Engineer: The surface to cover is a patch of loops, strands and helices on a double zinc ribbon domain-containing protein from unclassified Elusimicrobiota.

The target sequence is: MGFLTEAALHILLPRACAHCRGDIPLGDAEVLCLSCRELLPEPPDPACLRCGGTLGVRRDFCRSCAGRLFACRLVRAAAAHRGPAVSLVHAFKFRGLPCAARAAGRFMAREFARHGELAGFDALVPVPLHPRRERQRGYNQAEILAREVAAATGLPIMCFLERRHGKGPAWRMGKEERQTELSGAFAVRSGCEKDTTGKRLLLIDDVCATATTLEECARALREAGAADAAGWVFARA

The starting 68-residue minibinder is: MKAWVQVLEDYDFKFVTVDSLEALRKAIGNKKAYIYRKKKGGVVPSSSGQLTLEEAEKEFKELVKKYN

Co-folded model of the target and the binder:
């Protein structure tokens, strides 16, 4: 048996579920076993009508969204960020398993139709990964997610956004500088401005915790002339 | 009946909860908006695009009539 045959089997035959470590049947291309796939948690309910974050009873909006203006019209998620959803994210973010991003993307694609507020968009726009992180990881998981959603919806993917230089990670700056640093952190790629104008653009990302990244992406798109911007993410934290 | 409008102010959006035509008129004025109604598990837009006040009033009246 040759080295290439063993490598191919290793790549094509995941040995254990990414969440429960139980067996995945031979020929199953998934990263979670069937039981764990069925346990992917519903998104938060009740949820903030704008950002999709968890709410207490008798509220329409969380404190971060109530009464405020946003370039990102709304954010929706396929799952809550717990249980098997965390395991999938960990697999594609830290274990170098792009097949886990494809699995998450297939789930996003199946759940997409349940969110009627996501109807009417013209294109999918993956959130760009910081160039250093993309070199280290070898892929942008948001692009993988977008490809799966595009395959199911027929929407084109438009990689209009780039992460700009000169904005360092928030951890190296204080709270006030972090807010300034994130302003202008994203831009529409040179030569894509006219293609952005008038479009209703759906941002794709893996996890939404505070929606700050999505808001800055949406602001860049809106300032370039996009008619609408919203977010579709795999998991809501 | 309770509905939500998302009013466009320049290039930004703001949600406002409305429960009457008076509240709707105050929220939208001369601007454009999306109007939403609650559905199991979330909200659903009543239209595919942004509405003027006149169009939003028509949608709101239909929602009241339907869910009266």
């Amino acid at each position: 048996m040759g080295f290439l045959t063993e490598a191919a089997l290793h790549i094509l035959l995941p040995r254990a579920c990414a969440h429960c470590r139980g067996d995945i049947p031979l020929g199953d291309a998934e990263v979670l076993c069937l039981s764990c796939r069925e346990l992917l948690p519903e998104p938060p309910d009740p949820a903030c009508l704008r950002c999709g974050g968890t709410l207490g009873v008798r509220r329409d909006f969380c404190r971060s969204c109530a009464g405020r203006l946003f370039a990102c019209r709304l954010v929706r998620a396929a799952a809550a960020h717990r249980g098997p959803a965390v395991s999938l994210v960990h697999a594609f973010k830290f274990r170098g398993l792009p097949c886990a991003a494809r699995a998450a993307g297939r789930f996003m694609a199946r759940e997409f139709a349940r969110h009627g507020e996501l109807a009417g968009f013209d294109a999918l726009v993956p959130v760009p990964l910081h160039p250093r992180r993309e070199r280290q990881r070898g892929y942008n998981q948001a692009e993988i997610l977008a490809r799966e959603v595009a395959a199911a919806t027929g929407l084109p993917i438009m990689c209009f956004l780039e992460r700009r230089h000169g904005k360092g990670p928030a951890w190296r700056m204080g709270k006030e500088e972090r807010q300034t640093e994130l302003s202008g952190a994203f831009a529409v790629r040179s030569g894509c401005e006219k293609d952005t104008t008038g479009k209703r653009l759906l941002l794709i990302d893996d996890v939404c915790a505070t929606a700050t990244t999505l808001e800055e992406c949406a602001r860049a798109l809106r300032e370039a002339g996009a008619a609408d911007a919203a977010g579709w993410v795999f998991a809501r934290a | 009946m309770k509905a939500w409008v998302q009013v466009l102010e320049d290039y930004d959006f703001k949600f406002v909860t409305v429960d009457s035509l008076e509240a709707l008129r105050k929220a939208i004025g001369n601007k454009k908006a999306y109007i939403y109604r609650k559905k199991k598990g979330g909200v659903v837009p009543s239209s595919s695009g942004q509405l003027t006040l006149e169009e939003a009033e028509k949608e709101f009246k239909e929602l009241v009539k339907k869910y009266n």

Analyst: Every structure and binding outcome here is computed, not measured.

Engineer: What would you anticipate from D12T, in the binder's second strand?

Analyst: The starting design has no reliable placement, so D12's contacts are unknown. An improvement is predicted, making this candidate the incumbent, our best so far. T12 rests against target L69 and F70, which probably suit its methyl group better than a charge.

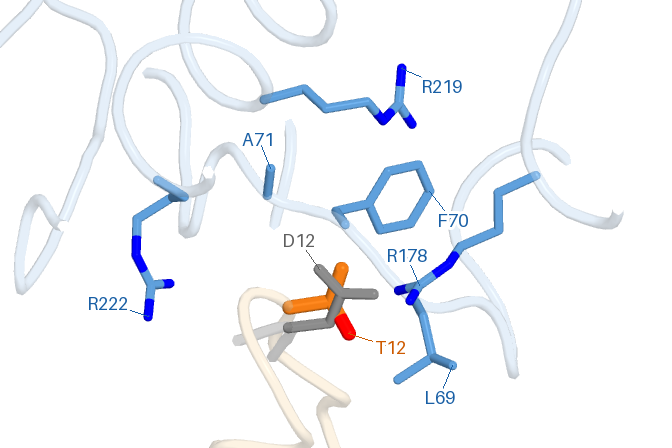
D12T near target L69 and F70, with the old side chain gray, the new one orange and target residues blue. Throughout, dashed lines are the polar contacts of just the one model drawn; only those that persist from model to model count as bonds in the text.

Engineer: What do Y36P and G42F together do to affinity?

Analyst: Y36, in strand three, hydrogen-bonds to target R73 and touches L74; G42, in strand four, grazes target L49. Predicted affinity falls sharply, and the placement becomes uncertain. Proline may disrupt the strand, but either mutation could be responsible.

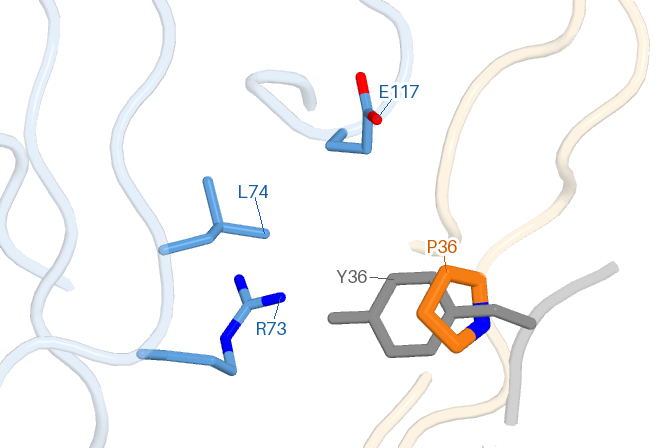
Y36P beside target R73, L74 and E117.

Engineer: Does Y34A bind more tightly or loosely than the incumbent?

Analyst: Y34, also in strand three, lies against target R73 and D228, hydrogen-bonding to the latter. Modelled binding is far looser, with no dependable pose. Losing both ring and hydroxyl probably removes an anchor.

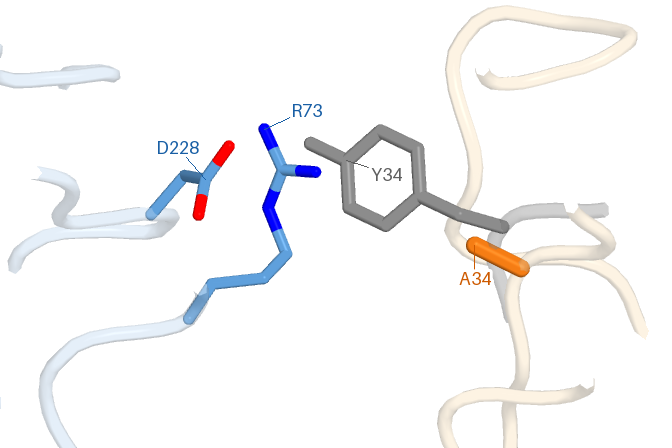
Y34A beside target R73 and D228.

Engineer: Is the candidate with E9S and F13D stronger or weaker?

Analyst: E9, in strand one, touches target L69. F13, in strand two, shares a backbone hydrogen bond with target F70 and contacts R73 and R222. The candidate is predicted to be much weaker, its position unresolved. Ring loss may matter, though this pair cannot isolate it.

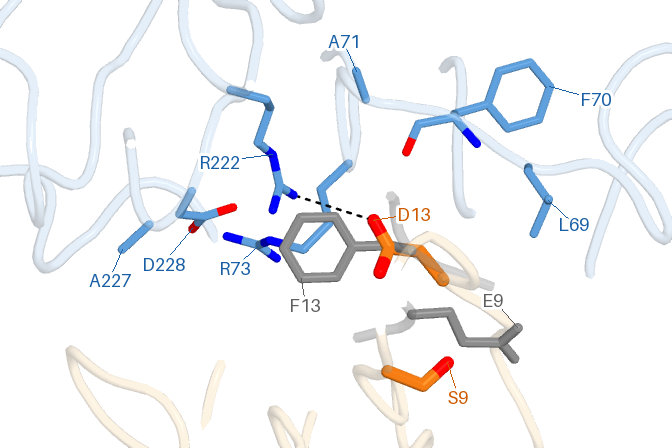
E9S and F13D near target L69, F70, R73 and R222.

Engineer: How does F15I affect the bound state?

Analyst: F15, in strand two, leans on target R50 and F61. The computed bound state is destabilised, leaving no trustworthy contacts. Isoleucine's branched shape may fit poorly here.

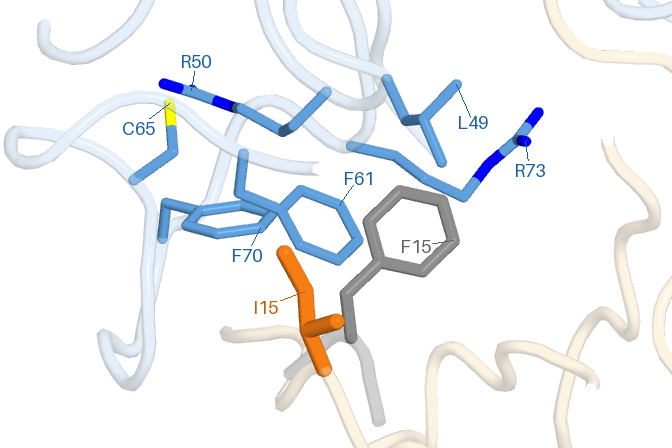
F15I near target R50 and F61.

Engineer: What would you expect from F15E, replacing that same ring?

Analyst: A predicted decline, again without a settled pose. Glutamate may be costly to shield from water beside target F61, despite nearby R50.

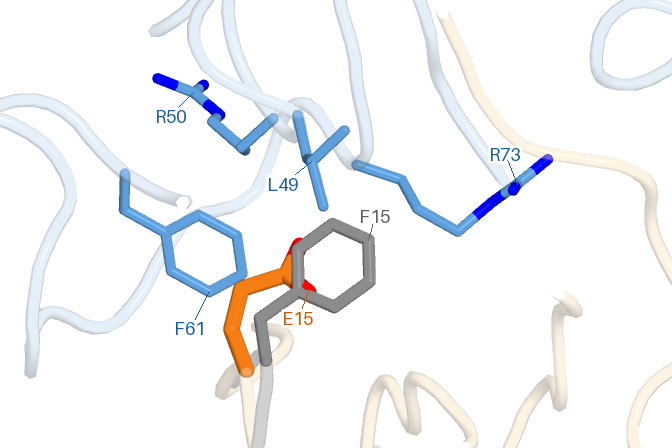
F15E near target L49, R50 and F61.

Engineer: What does Y36E do to affinity, given that tyrosine's contacts with target R73 and L74?

Analyst: It lowers predicted affinity greatly, and no clear placement emerges. A negative charge near arginine apparently cannot replace the ring and hydroxyl.

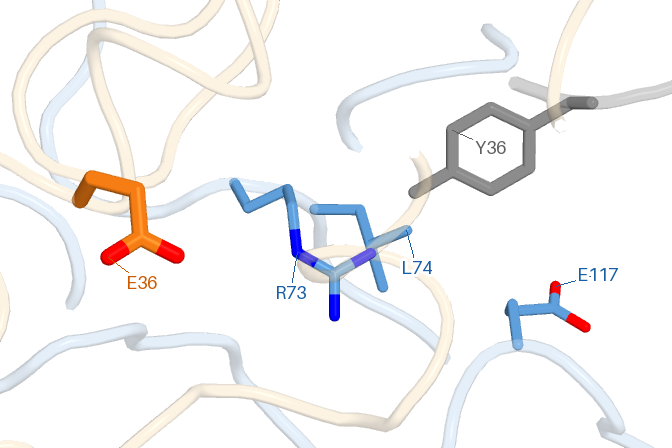
Y36E, laid onto the earlier design's pose, near target R73, L74 and E117.

Engineer: Does Y11R tighten or loosen binding?

Analyst: Y11, in a binder loop, touches target R222 and E223, and its backbone hydrogen-bonds to R222. The candidate is expected to bind about as well, so tyrosine stays. R11 keeps those contacts, suggesting they need no ring.

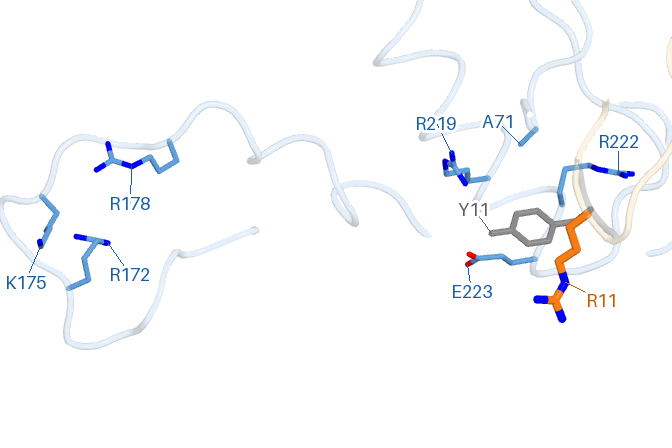
Y11R near target R222 and E223.

Engineer: Is F15S, exchanging the ring against target R50 and F61 for serine, stronger or weaker?

Analyst: Stronger in the predictions, so it joins D12T in the incumbent. S15 still touches F61. Binder W4 trades its contacts with target D60 for R50 and L74, binder Q6 gains a hydrogen bond to target R73, and binder F13 leaves target R222. Small serine may permit a resettling that isoleucine and glutamate do not.

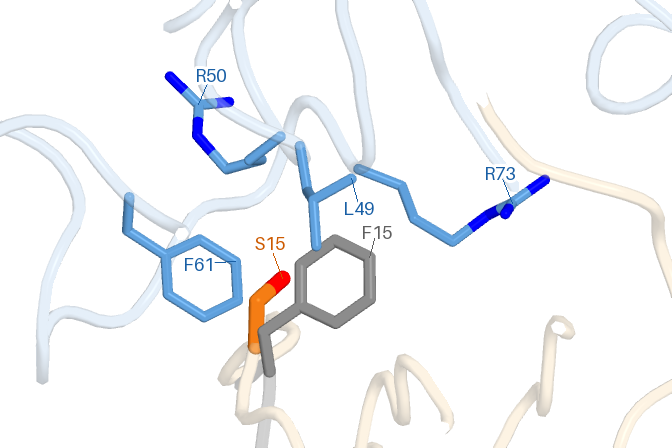
F15S near target R50, F61 and R73.

Engineer: How would you characterise D10K's impact on the bound state?

Analyst: D10, in the binder loop, only brushes target R222. Modelled stability is essentially unaltered, and the mutation is left out. K10's backbone hydrogen-bonds to R222, and binder Y34 gains contact and a hydrogen bond with target R200, while binder Y11 loses target A71. The side chain at position 10 probably contributes little.

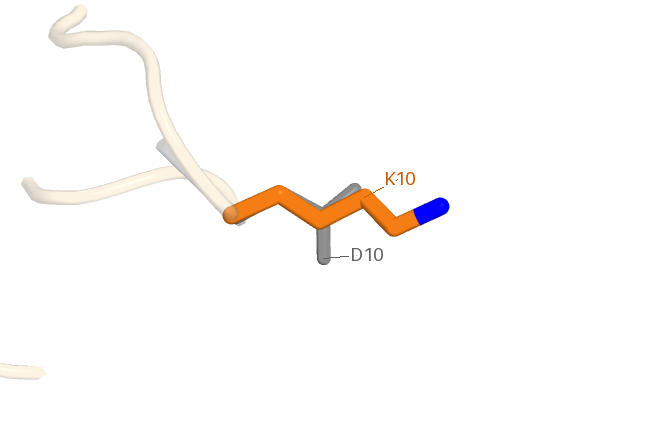
D10K, with no target residue close enough to draw.

Engineer: What do you anticipate for Y11E?

Analyst: Y11 now touches target A71, R222 and E223, hydrogen-bonding to the last two. Essentially no change is predicted, so the incumbent stands. E11 keeps only the R222 contacts, and binder T12 loses A71. Binder Y34 again reaches target R200, perhaps compensating.

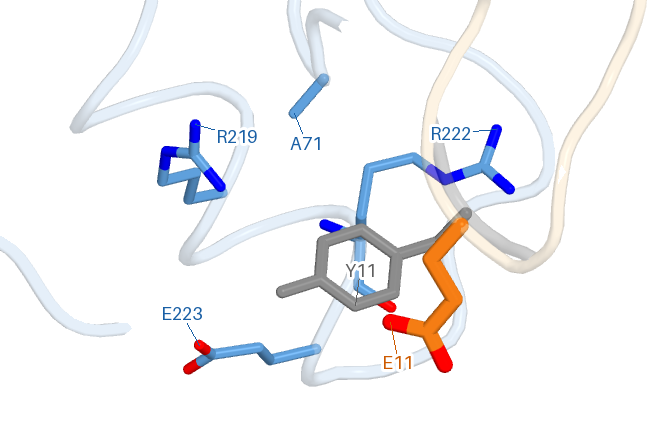
Y11E near target A71, R222 and E223.

Engineer: What does F13D alone do to affinity?

Analyst: F13 pairs with target F70's backbone and lies against R73. Computed affinity drops steeply, with no credible pose. This mutation is thus damaging without E9S, perhaps because aspartate lacks the ring and favors strands less.

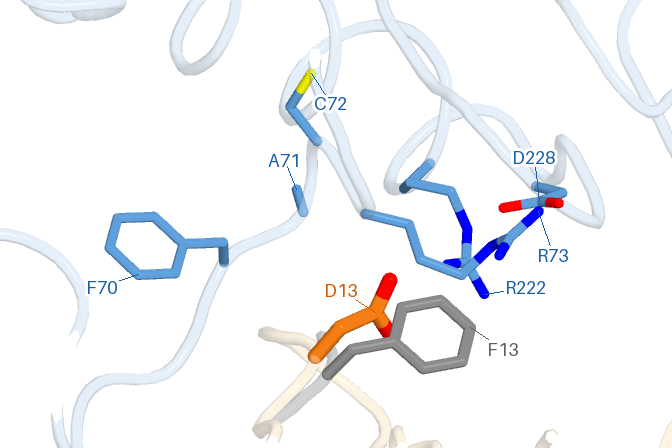
F13D, laid onto the earlier design's pose, near target F70 and R73.

Engineer: Does T12S bind more tightly or more loosely?

Analyst: T12 contacts target L69, F70 and A71. Predicted binding is about the same, and threonine stays. S12 retains L69 and F70, which may suffice, although binder Y11 loses its A71 contact and its hydrogen bond to target E223.

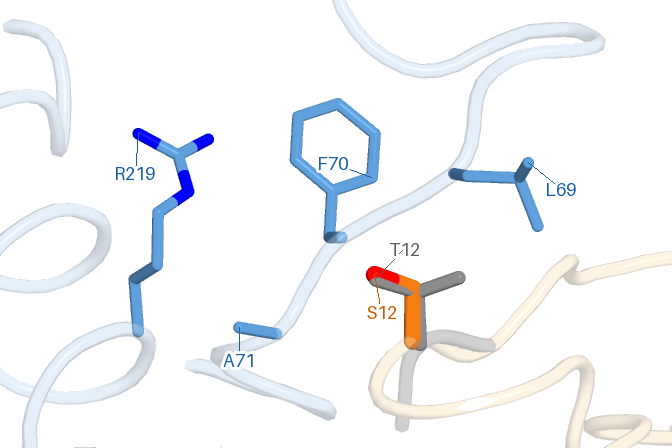
T12S beside target L69, F70 and A71.

Engineer: Is a candidate combining E9I and S15I stronger or weaker?

Analyst: E9 meets target L69, and S15 meets target F61. The prediction is far weaker binding, without a reliable placement. That fits isoleucine's earlier showing at position 15, but E9I may contribute too.

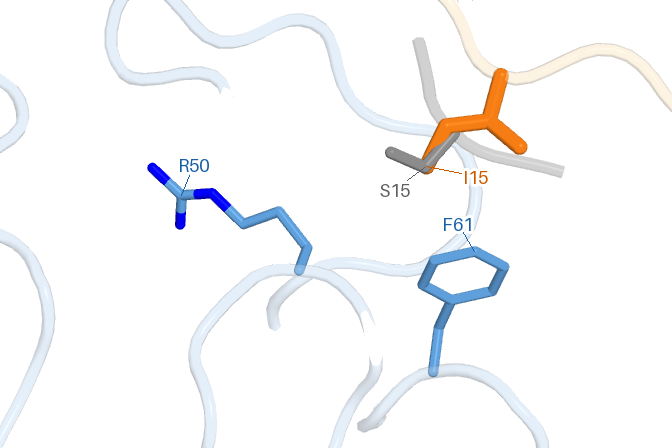
S15I beside target R50 and F61.

Engineer: What is Q6E's impact on the bound state?

Analyst: Q6, in strand one, lies along target R73, hydrogen-bonding to its backbone and side chain. The modelled complex is destabilised. E6 forms a salt bridge with R73 instead, while binder W4 loses target R50 and binder T12 loses target A71. New hydrogen bonds from binder D10 to target R222 and binder Y34 to target R200 apparently fall short. Glutamine's amide can donate a hydrogen bond, unlike charged glutamate, which may explain the preference.

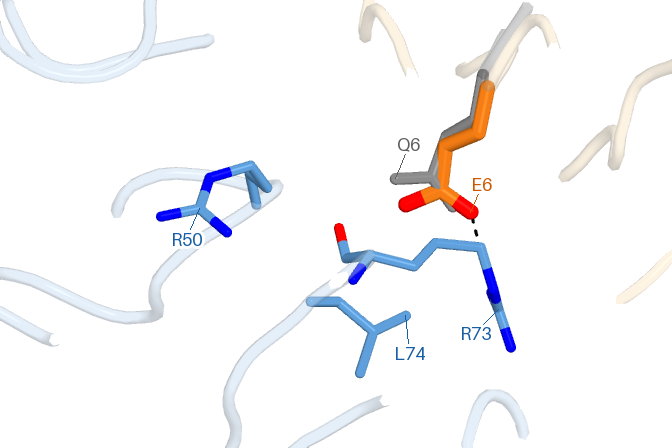
Q6E near target R50, R73 and L74.

Engineer: What would you expect from L8E with Y11F?

Analyst: L8, in strand one, skims target R222; Y11 contacts target A71, R222 and E223. An improvement is predicted, and both mutations are kept. E8 forms a salt bridge with R222. F11 still touches R222 and E223 and keeps its backbone hydrogen bond, but loses A71 and the hydrogen bond to E223. The salt bridge is a plausible cause, though neither mutation appears alone.

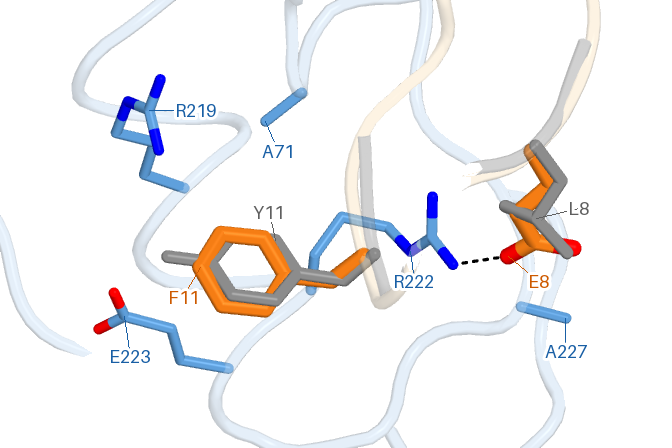
L8E and Y11F near target A71, R222 and E223.

Engineer: Which candidate is best overall?

Analyst: The one carrying L8E, Y11F, D12T and F15S, predicted to bind far better than the start, with a confidently modelled interface.

Its sequence is: MKAWVQVEEDFTFKSVTVDSLEALRKAIGNKKAYIYRKKKGGVVPSSSGQLTLEEAEKEFKELVKKYN

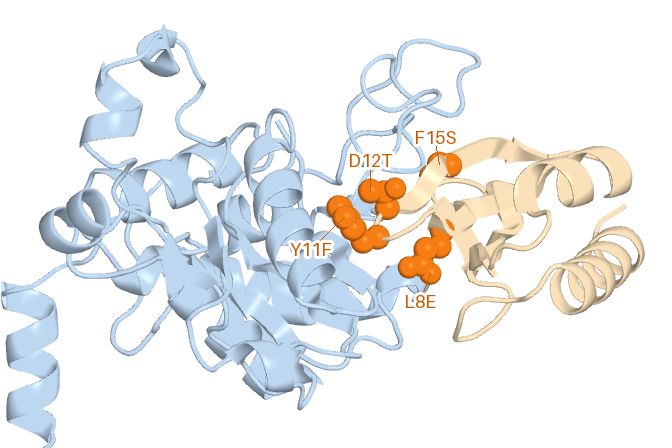
The final complex, with the target pale blue, the binder pale orange and side chains differing from the start as orange spheres.

Engineer: What does this target want from a binder?

Analyst: The predictions favor surrounding target R73 with binder rings at F13, Y34 and Y36 and a neutral amide at Q6, while F13's backbone pairs with target F70. They favor threonine or serine at binder position 12, against target L69 and F70, and little serine at 15, where binder W4 shares target F61. Glutamate at 8, facing target R222, is favored together with phenylalanine at 11. Binder K2 and K38 form modelled salt bridges with target D60, though their importance is untested.

Binder loop positions 10 and 11 appear tolerant. The predictions argue against removing the rings at 13, 34 or 36, against isoleucine or glutamate at 15, and against acids at 6, 12, 13 or 36: a nearby target arginine is not enough reason to add negative charge.